Recognition of a CENP-V/GFA domain by an antibody Fv

A glutamate in a loop of the target, a CENP-V/GFA domain-containing protein, had unusually mixed company at the starting interface: an arginine, a tyrosine and a like-charged aspartate of the antibody. Nearby lay a patch of aromatic side chains on the target's strands and an arginine on one of its helices. All structures and binding outcomes described here were computed, and none was measured at the bench.

Target sequence: MQIDGQCHCGNVTYHAEIDPENVGICHCTDCQRLTGSPFRVTVSTPRDKLHFTGSPPKSYVKYGDNGRVRHQFFCPDCGAPVLTTGEGTDADIWGIRWGSINQRDALLPKHQSWRRSSVLWLDSIGALPGSETE

Starting Fv: VH: EVQLVESGGGLVQPGGSLRLSCAASGFTITDYKIHWVRQAPGKGLEWVGLIKPKDGETIYDPKFQDRATISADNSKNTAYLQMNSLRAEDTAVYYCARLGIVYFDYWGQGTLVTVSS VL: DIQMTQSPSSLSASVGDRVTITCRASRDIKNQLNWYQQKPGKAPKVLIYYAAILAEGVPSRFSGSGSGTDYTLTISSLQPEDFATYYCLQDNGKSYTFGQGTKVEIK

This is the structural model for those sequences.
Amino acid sequence: MQIDGQCHCGNVTYHAEIDPENVGICHCTDCQRLTGSPFRVTVSTPRDKLHFTGSPPKSYVKYGDNGRVRHQFFCPDCGAPVLTTGEGTDADIWGIRWGSINQRDALLPKHQSWRRSSVLWLDSIGALPGSETE
Amino acid sequence: EVQLVESGGGLVQPGGSLRLSCAASGFTITDYKIHWVRQAPGKGLEWVGLIKPKDGETIYDPKFQDRATISADNSKNTAYLQMNSLRAEDTAVYYCARLGIVYFDYWGQGTLVTVSS
Amino acid sequence: DIQMTQSPSSLSASVGDRVTITCRASRDIKNQLNWYQQKPGKAPKVLIYYAAILAEGVPSRFSGSGSGTDYTLTISSLQPEDFATYYCLQDNGKSYTFGQGTKVEIK
């Protein structure tokens, strides 16, 4: 599946080829903090299937307990996260932030991790009062 | 701290062989790809090849395919470069380097190999 | 299979000058290009990766640009510590090809 994506302001852009089955949710507290959201949704693709087409992102380096390193890529102008990857053998895969993908409506989550950190109110969202607009 | 240390350089006769070591510390080599890069005196950088120590996969520049062998001993956290049929143009500083994201984030200090009679 | 042609091979410039160095690939490399700086007697150090992303701790006077086959490293205001040799590297995961290098000398 061919996709393209961008940060919020449109300065950082990319093209990628992805498998729609490779859509995951992570509930860990680091993902909550890094995204500012209850969980992270990520589309995984091989390193050679993605290339940048716009302004370059900036990276933030996160160190894991076992020495594993994660790079978080975001737009330096608007702050929107776009990509993650690891180092060494973990760098063979790009993690694309679902929210940056123009075709995201066709990309349904297939897997979850860190469910023990899942926020308790997720299951009740559908029952909340809501408006069609503001 | 991440560190790479090459050893095994020195003077070698033409037609001879060398075996260089790349001892890694501060990380586990099975989590990374280890590359060999050389530089002849006063010349540019030249990629030799790589190993993925986790599964032993190797890739070589075609220039070296027939006479270079890259290997790893994961129990010693060490990668190796074997080169045979040495010539004067193989005189170079040999570096090992770790591939981080998509670039070499750590390099050794290099070991000099001199090929002369 | 991929060839990298780097130019110029050397240049002399004054502190404060804008310096540009180019690499041309024999085929489209889809921004899979890095720039390295090497000072005498030292191992190379990455400046730019994915054609334009600034590596951690690299001064903002360094920038990369380009696409397809043509890529440029720019130093916006040359400093005394920028005396070095610069290399581009094509990295498609299966082959790795350095340009021949550009020696930058400060007048």
């Amino acid at each position: 599946m061919q996709i393209d994506g961008q940060c919020h302001c449109g300065n950082v852009t990319y093209h990628a080829e992805i498998d729609p089955e490779n859509v995951g949710i992570c509930h860990c507290t680091d993902c909550q903090r890094l995204t500012g959201s209850p969980f992270r949704v990520t589309v995984s693709t091989p390193r050679d299937k993605l290339h940048f087409t716009g302004s370059p992102p900036k990276s933030y380096v996160k160190y894991g307990d076992n020495g594993r390193v994660r790079h978080q890529f975001f737009c330096p102008d608007c702050g929107a996260p776009v990509l993650t990857t690891g180092e060494g053998t973990d760098a063979d895969i790009w993690g694309i932030r679902w929210g940056s993908i123009n075709q995201r409506d066709a990309l349904l989550p297939k897997h979850q991790s860190w469910r023990r950190s899942s926020v308790l109110w997720l299951d009740s969202i559908g029952a909340l009062p809501g408006s069609e607009t503001e | 701290e991440v560190q790479l240390v090459e050893s095994g350089g020195g003077l070698v006769q033409p037609g001879g062989s060398l075996r260089l070591s790349c001892a890694a510390s501060g990380f586990t080599i099975t989590d990374y790809k280890i590359h060999w890069v050389r530089q002849a005196p006063g010349k540019g950088l030249e990629w030799v090849g790589l190993i993925k120590p986790k599964d032993g996969e190797t890739i070589y520049d075609p220039k070296f395919q027939d006479r270079a062998t890259i290997s790893a001993d994961n129990s010693k956290n060490t990668a190796y470069l074997q080169m045979n049929s040495l010539r004067a143009e193989d005189t170079a500083v040999y570096y090992c380097a770790r591939l981080g994201i998509v670039y070499f984030d750590y390099w050794g200090q290099g070991t000099l190999v001199t090929v002369s009679s | 299979d991929i060839q990298m042609t780097q130019s110029p091979s050397s240049l002399s410039a004054s502190v404060g000058d804008r310096v540009t160095i180019t690499c041309r690939a024999s085929r489209d490399i889809k921004n899979q290009l890095n720039w390295y700086q090497q000072k005498p007697g030292k191992a190379p150090k990455v400046l730019i990766y994915y054609a334009a992303i600034l590596a951690e701790g690299v001064p903002s006077r360094f920038s990369g640009s380009g696409s397809g086959t043509d890529y440029t490293l720019t130093i916006s205001s040359l400093q005394p510590e920028d005396f070095a040799t610069y290399y581009c590297l094509q990295d498609n995961g299966k082959s790795y090809t350095f340009g021949q290098g550009t020696k930058v000398e400060i007048k």

Numbering is sequential along each chain. Antibody residues carry the prefix VH or VL, and target residues have none. Each variant was made from the parent, meaning the best design up to that point.

The replacement VH D105T, in CDR-H3, was predicted to impair binding severely. The aspartate had sat close to E87, so removing its charge might have relieved a repulsion, yet the variant could not be placed reliably on the target. The target contacts do not explain this, although the aspartate may have helped to hold its own loop in shape.

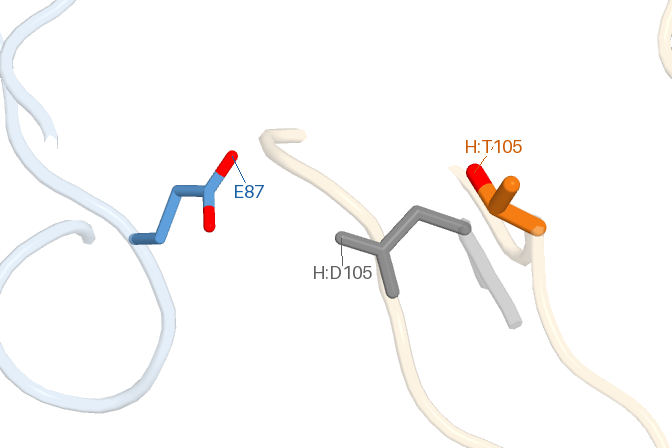
VH D105T is shown with E87, with the old side chain in gray, the new one in orange and the target in blue. In every panel, a dashed line is a polar contact in that particular model; the discussion ignores those that don't recur across predictions.

With VH V102F, also in CDR-H3, computed binding went down sharply. Valine had rested against R47, whereas phenylalanine gave no dependable model of the complex. The ring was probably too large for the space that the valine occupied.

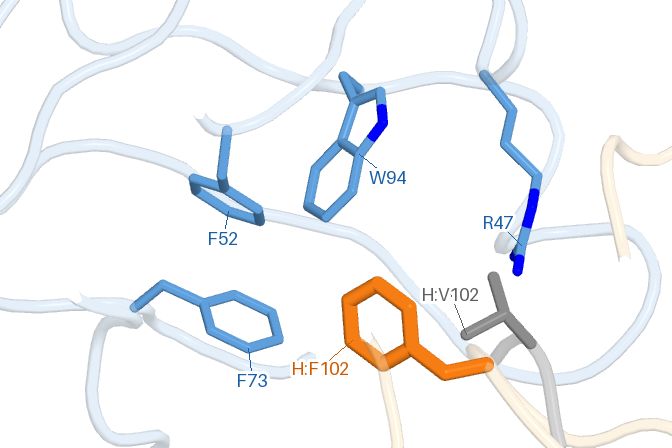
VH V102F is shown with target residues R47, F52, F73 and W94.

VH Y32V, in CDR-H1, was expected to be a much weaker binder. The tyrosine had hydrogen-bonded to E87 and lain against E87 and G88, and without it the binding arrangement became uncertain. Valine has neither the reach of the ring nor its hydroxyl, and presumably could not cover this target loop.

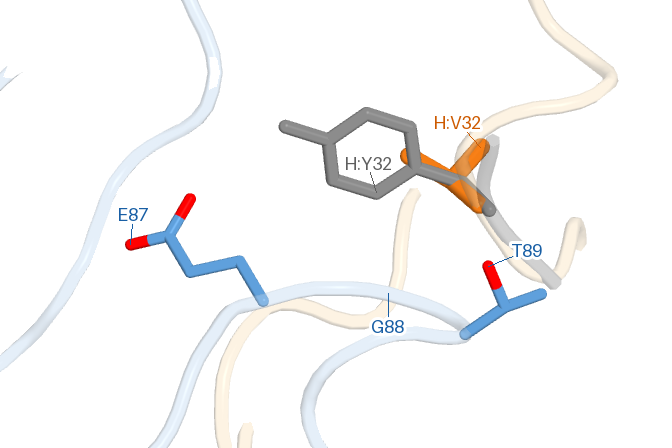
VH Y32V appears beside target residues E87, G88 and T89.

Predicted binding was far weaker for VH I101R. The CDR-H3 isoleucine had packed against H71, but no convincing complex emerged with arginine. A long, charged side chain may be costly to bury against this largely aromatic surface.

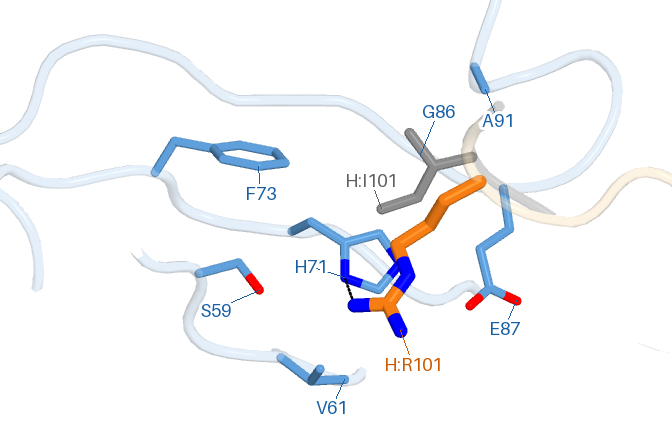
VH I101R is drawn among target residues including H71, F73 and E87.

VL E56L, in CDR-L2, left computed binding about the same. The glutamate had made no steady contact with the target, and leucine only grazed V61. The position seemed too peripheral for its charge or hydrophobicity to matter, and the starting design remained the parent.

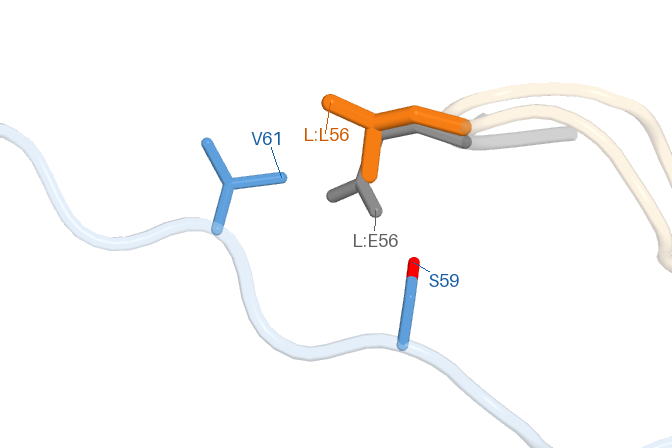
VL E56L is shown with target residues S59 and V61.

VH V102W was predicted to diminish binding greatly. The valine's contact with R47 gave way to a complex with no well-defined geometry. Together with the phenylalanine result, this suggested that the position had room for a compact side chain but not for an aromatic one.

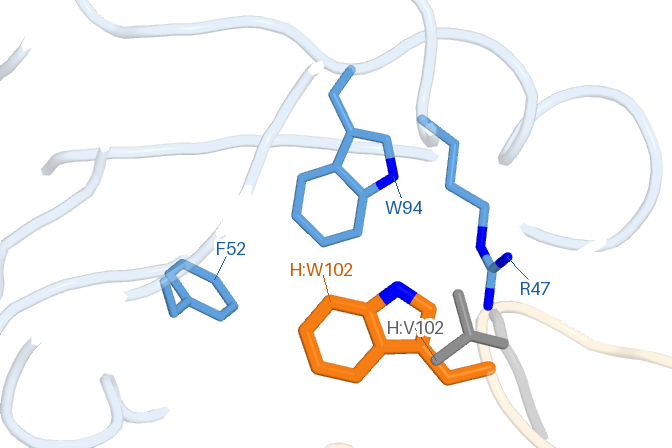
VH V102W appears with target residues R47, F52 and W94.

Predicted binding hardly moved with VL Y96F, in CDR-L3. Tyrosine had only brushed R47, and phenylalanine kept no lasting contact with the target. The hydroxyl apparently contributed little, and the replacement was not kept.

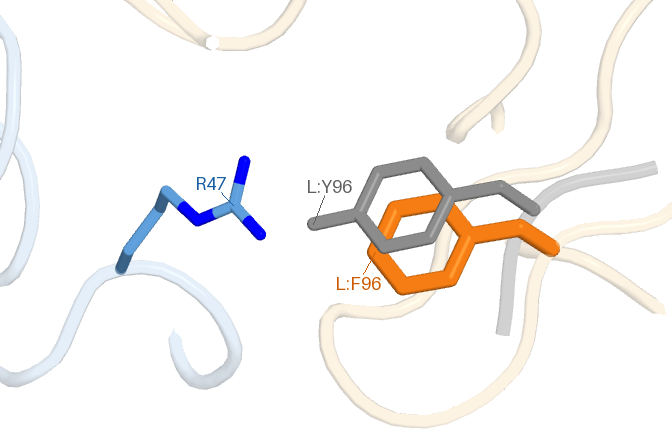
VL Y96F is drawn with target residue R47.

The CDR-L3 variant VL D91E was expected to bind about as well as the parent, which stayed in place. Aspartate had formed a salt bridge with R47, while glutamate, longer by a methylene group, made only marginal contact. Elsewhere, VH D31 gained a salt bridge with R68. One ion pair may have offset the other, or neither may have counted for much.

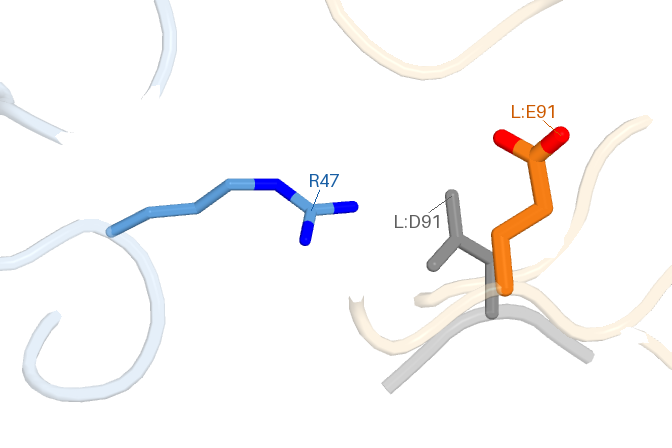
VL D91E is shown beside target residue R47.

VH I101M was predicted to improve binding, and this variant became the parent. Where isoleucine had packed against H71, methionine lay against H71, F73 and T85. Its unbranched, flexible side chain probably let it spread over the target's strands without bringing in a charge, as arginine had. The gain came despite the loss of a hydrogen bond from VL N31 to the backbone of F52.

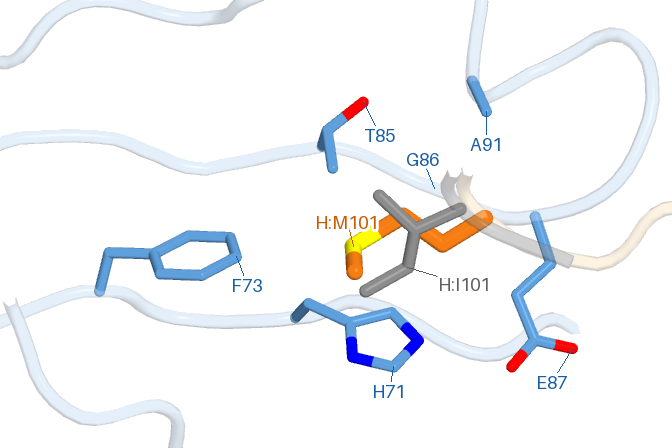
VH I101M is drawn among target residues including H71, F73 and T85.

VH D31T, in CDR-H1, made no appreciable difference to predicted binding and was not carried forward. Threonine kept the hydrogen bonds to T89 that aspartate had made, and VL I53 picked up a contact with P56. Those bonds ran through the backbone, which is likely why the side chain could be exchanged.

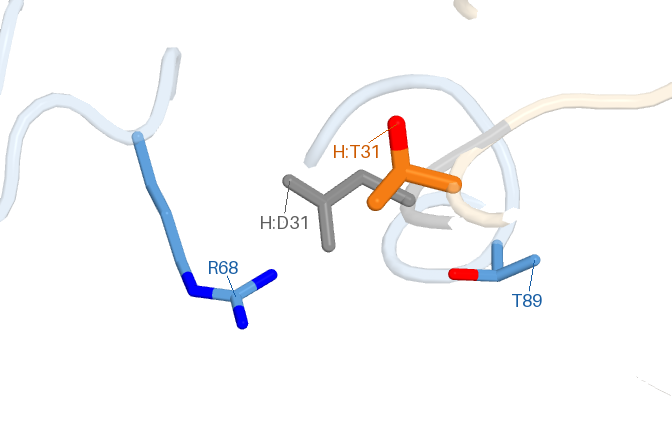
VH D31T appears with target residues R68 and T89.

Computed binding stayed level with VL G93F, in CDR-L3, so the parent was retained. Glycine had scarcely reached R47, whereas the new ring packed against it. Aromatic rings often pair well with arginine, and the contacts do not show why this one brought no benefit.

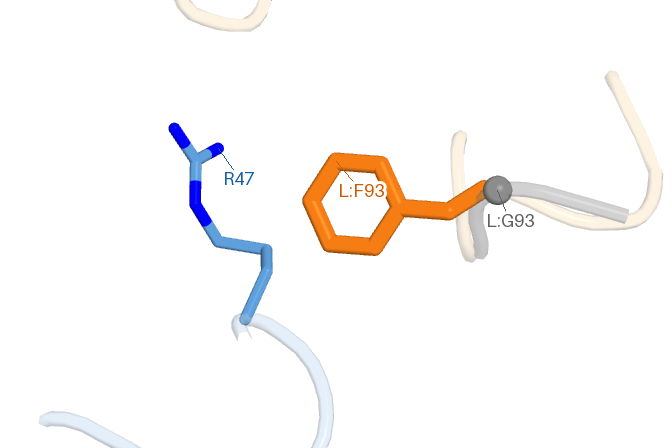
VL G93F is shown with target residue R47.

For VH D31N, predicted binding was essentially unchanged, and the replacement was set aside. Asparagine preserved the backbone hydrogen bonds to T89, and the bond from VL N31 to F52 reappeared. As with threonine, the result implied that a negative charge was dispensable here.

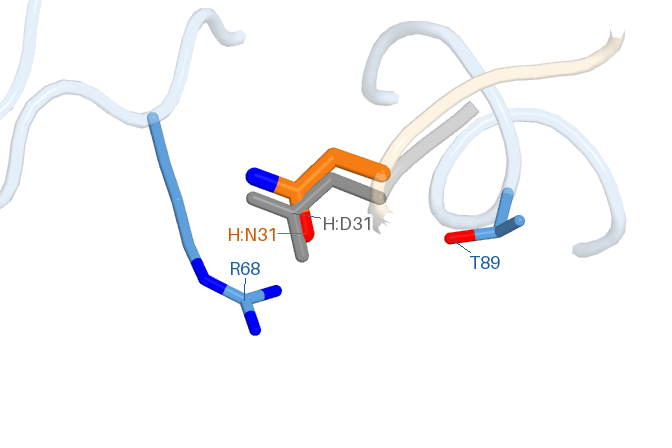
VH D31N is drawn with target residues R68 and T89.

VH M101S was expected to be a weaker binder than its parent. Serine still met H71 but lost the methionine's contacts with F73 and T85. VL N31 regained its bond to F52 and VL I53 packed against P56, but these did not make up the difference. The result supported the view that nonpolar reach mattered at this position, and methionine stayed.

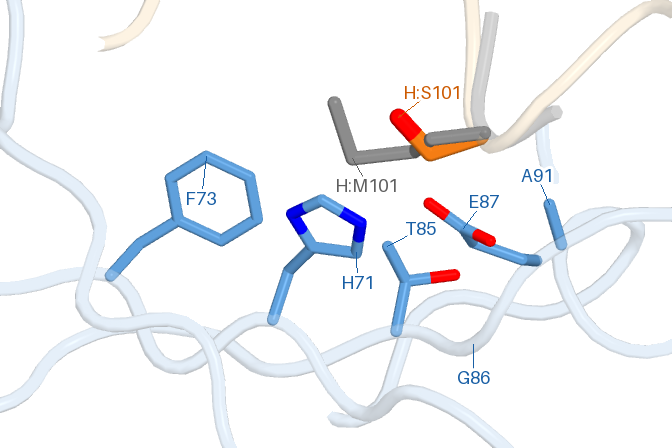
VH M101S appears among target residues including H71, F73 and T85.

Computed binding went down with VH Y32T. In place of the tyrosine's hydrogen bond to E87 and its packing against E87 and G88, threonine made only glancing contact with G88 and T89. The bond from VL N31 to F52 returned without compensating. Valine and threonine, though tried in different parents, both suggested that a short, branched side chain was a poor substitute for the tyrosine.

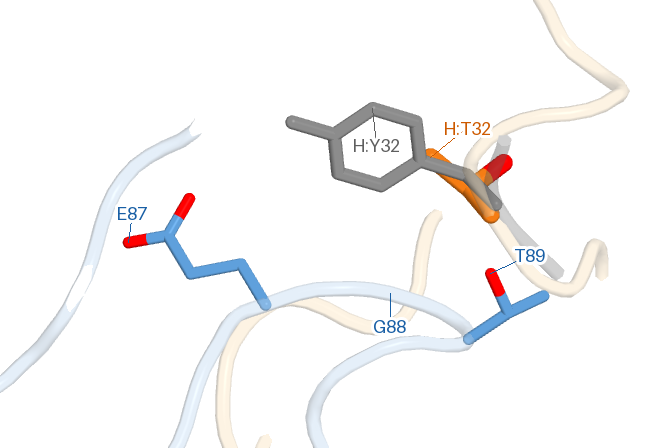
VH Y32T is shown beside target residues E87, G88 and T89.

VH K33Y, in CDR-H1, was predicted to boost binding and was kept. Lysine had formed a salt bridge with D92. Tyrosine hydrogen-bonded to that same aspartate and also lay against G88, T89 and D92, so the likely advantage was broader packing with a polar link preserved. VL N31 recovered its bond to F52 and VL I53 met P56, but both contacts had also appeared in variants that brought no gain.

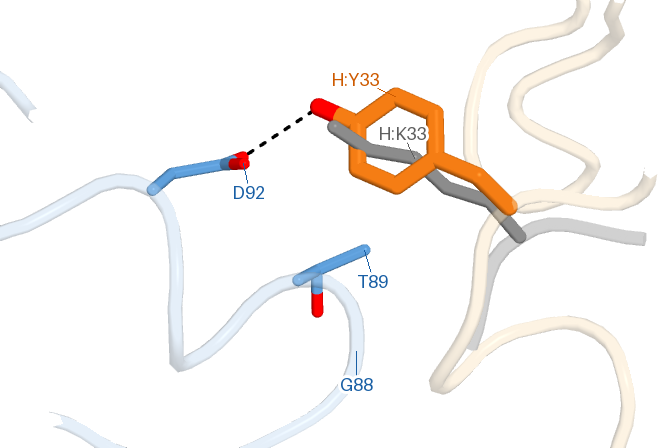
VH K33Y is drawn with target residues G88, T89 and D92.

The best design overall was VH K33Y + VH I101M. Its predicted binding was far stronger than that of the starting Fv, although its interface was modelled with only moderate confidence.

Final Fv: VH: EVQLVESGGGLVQPGGSLRLSCAASGFTITDYYIHWVRQAPGKGLEWVGLIKPKDGETIYDPKFQDRATISADNSKNTAYLQMNSLRAEDTAVYYCARLGMVYFDYWGQGTLVTVSS VL: DIQMTQSPSSLSASVGDRVTITCRASRDIKNQLNWYQQKPGKAPKVLIYYAAILAEGVPSRFSGSGSGTDYTLTISSLQPEDFATYYCLQDNGKSYTFGQGTKVEIK

In this complex, VH K52 formed a salt bridge with D92 while still resting against T89. VH Y32 continued to cover E87 and G88, but its hydrogen bond to E87 was no longer seen, nor was the starting salt bridge between VH R98 and E87.

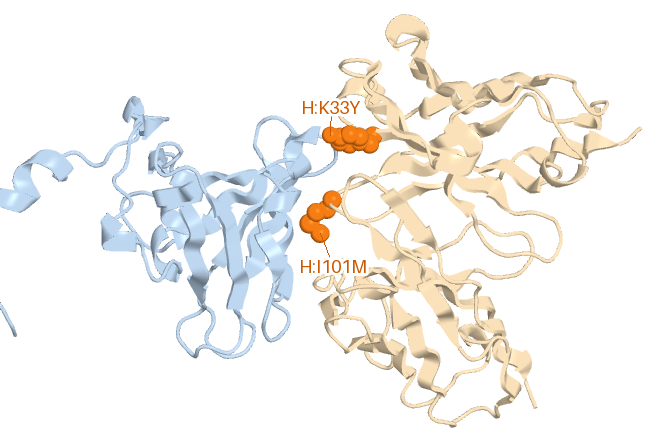
The whole final complex is shown with the target in pale blue, the Fv in pale orange and the side chains that differ from the start as orange spheres.

For this target, the predictions favored a binder whose VH loops fitted closely over the stretch from E87 to D92 and the neighboring strands. That meant tyrosine at VH 32 to cover E87 and G88, and tyrosine at VH 33 to combine packing with a hydrogen bond to D92. It also meant a flexible, nonpolar methionine at VH 101 to span H71, F73 and T85, and a compact valine at VH 102 against R47. VH 31 engaged T89 through its backbone and accepted other small polar residues. VL Y49 and VL Y50 met the aromatic patch but were never varied, and the replacements tried at VL 56, 91, 93 and 96 were neutral. The predictions argued against short, branched residues at VH 32, arginine or serine at VH 101, aromatic bulk at VH 102, and exchanging VH D105 for threonine, despite the aspartate's closeness to E87.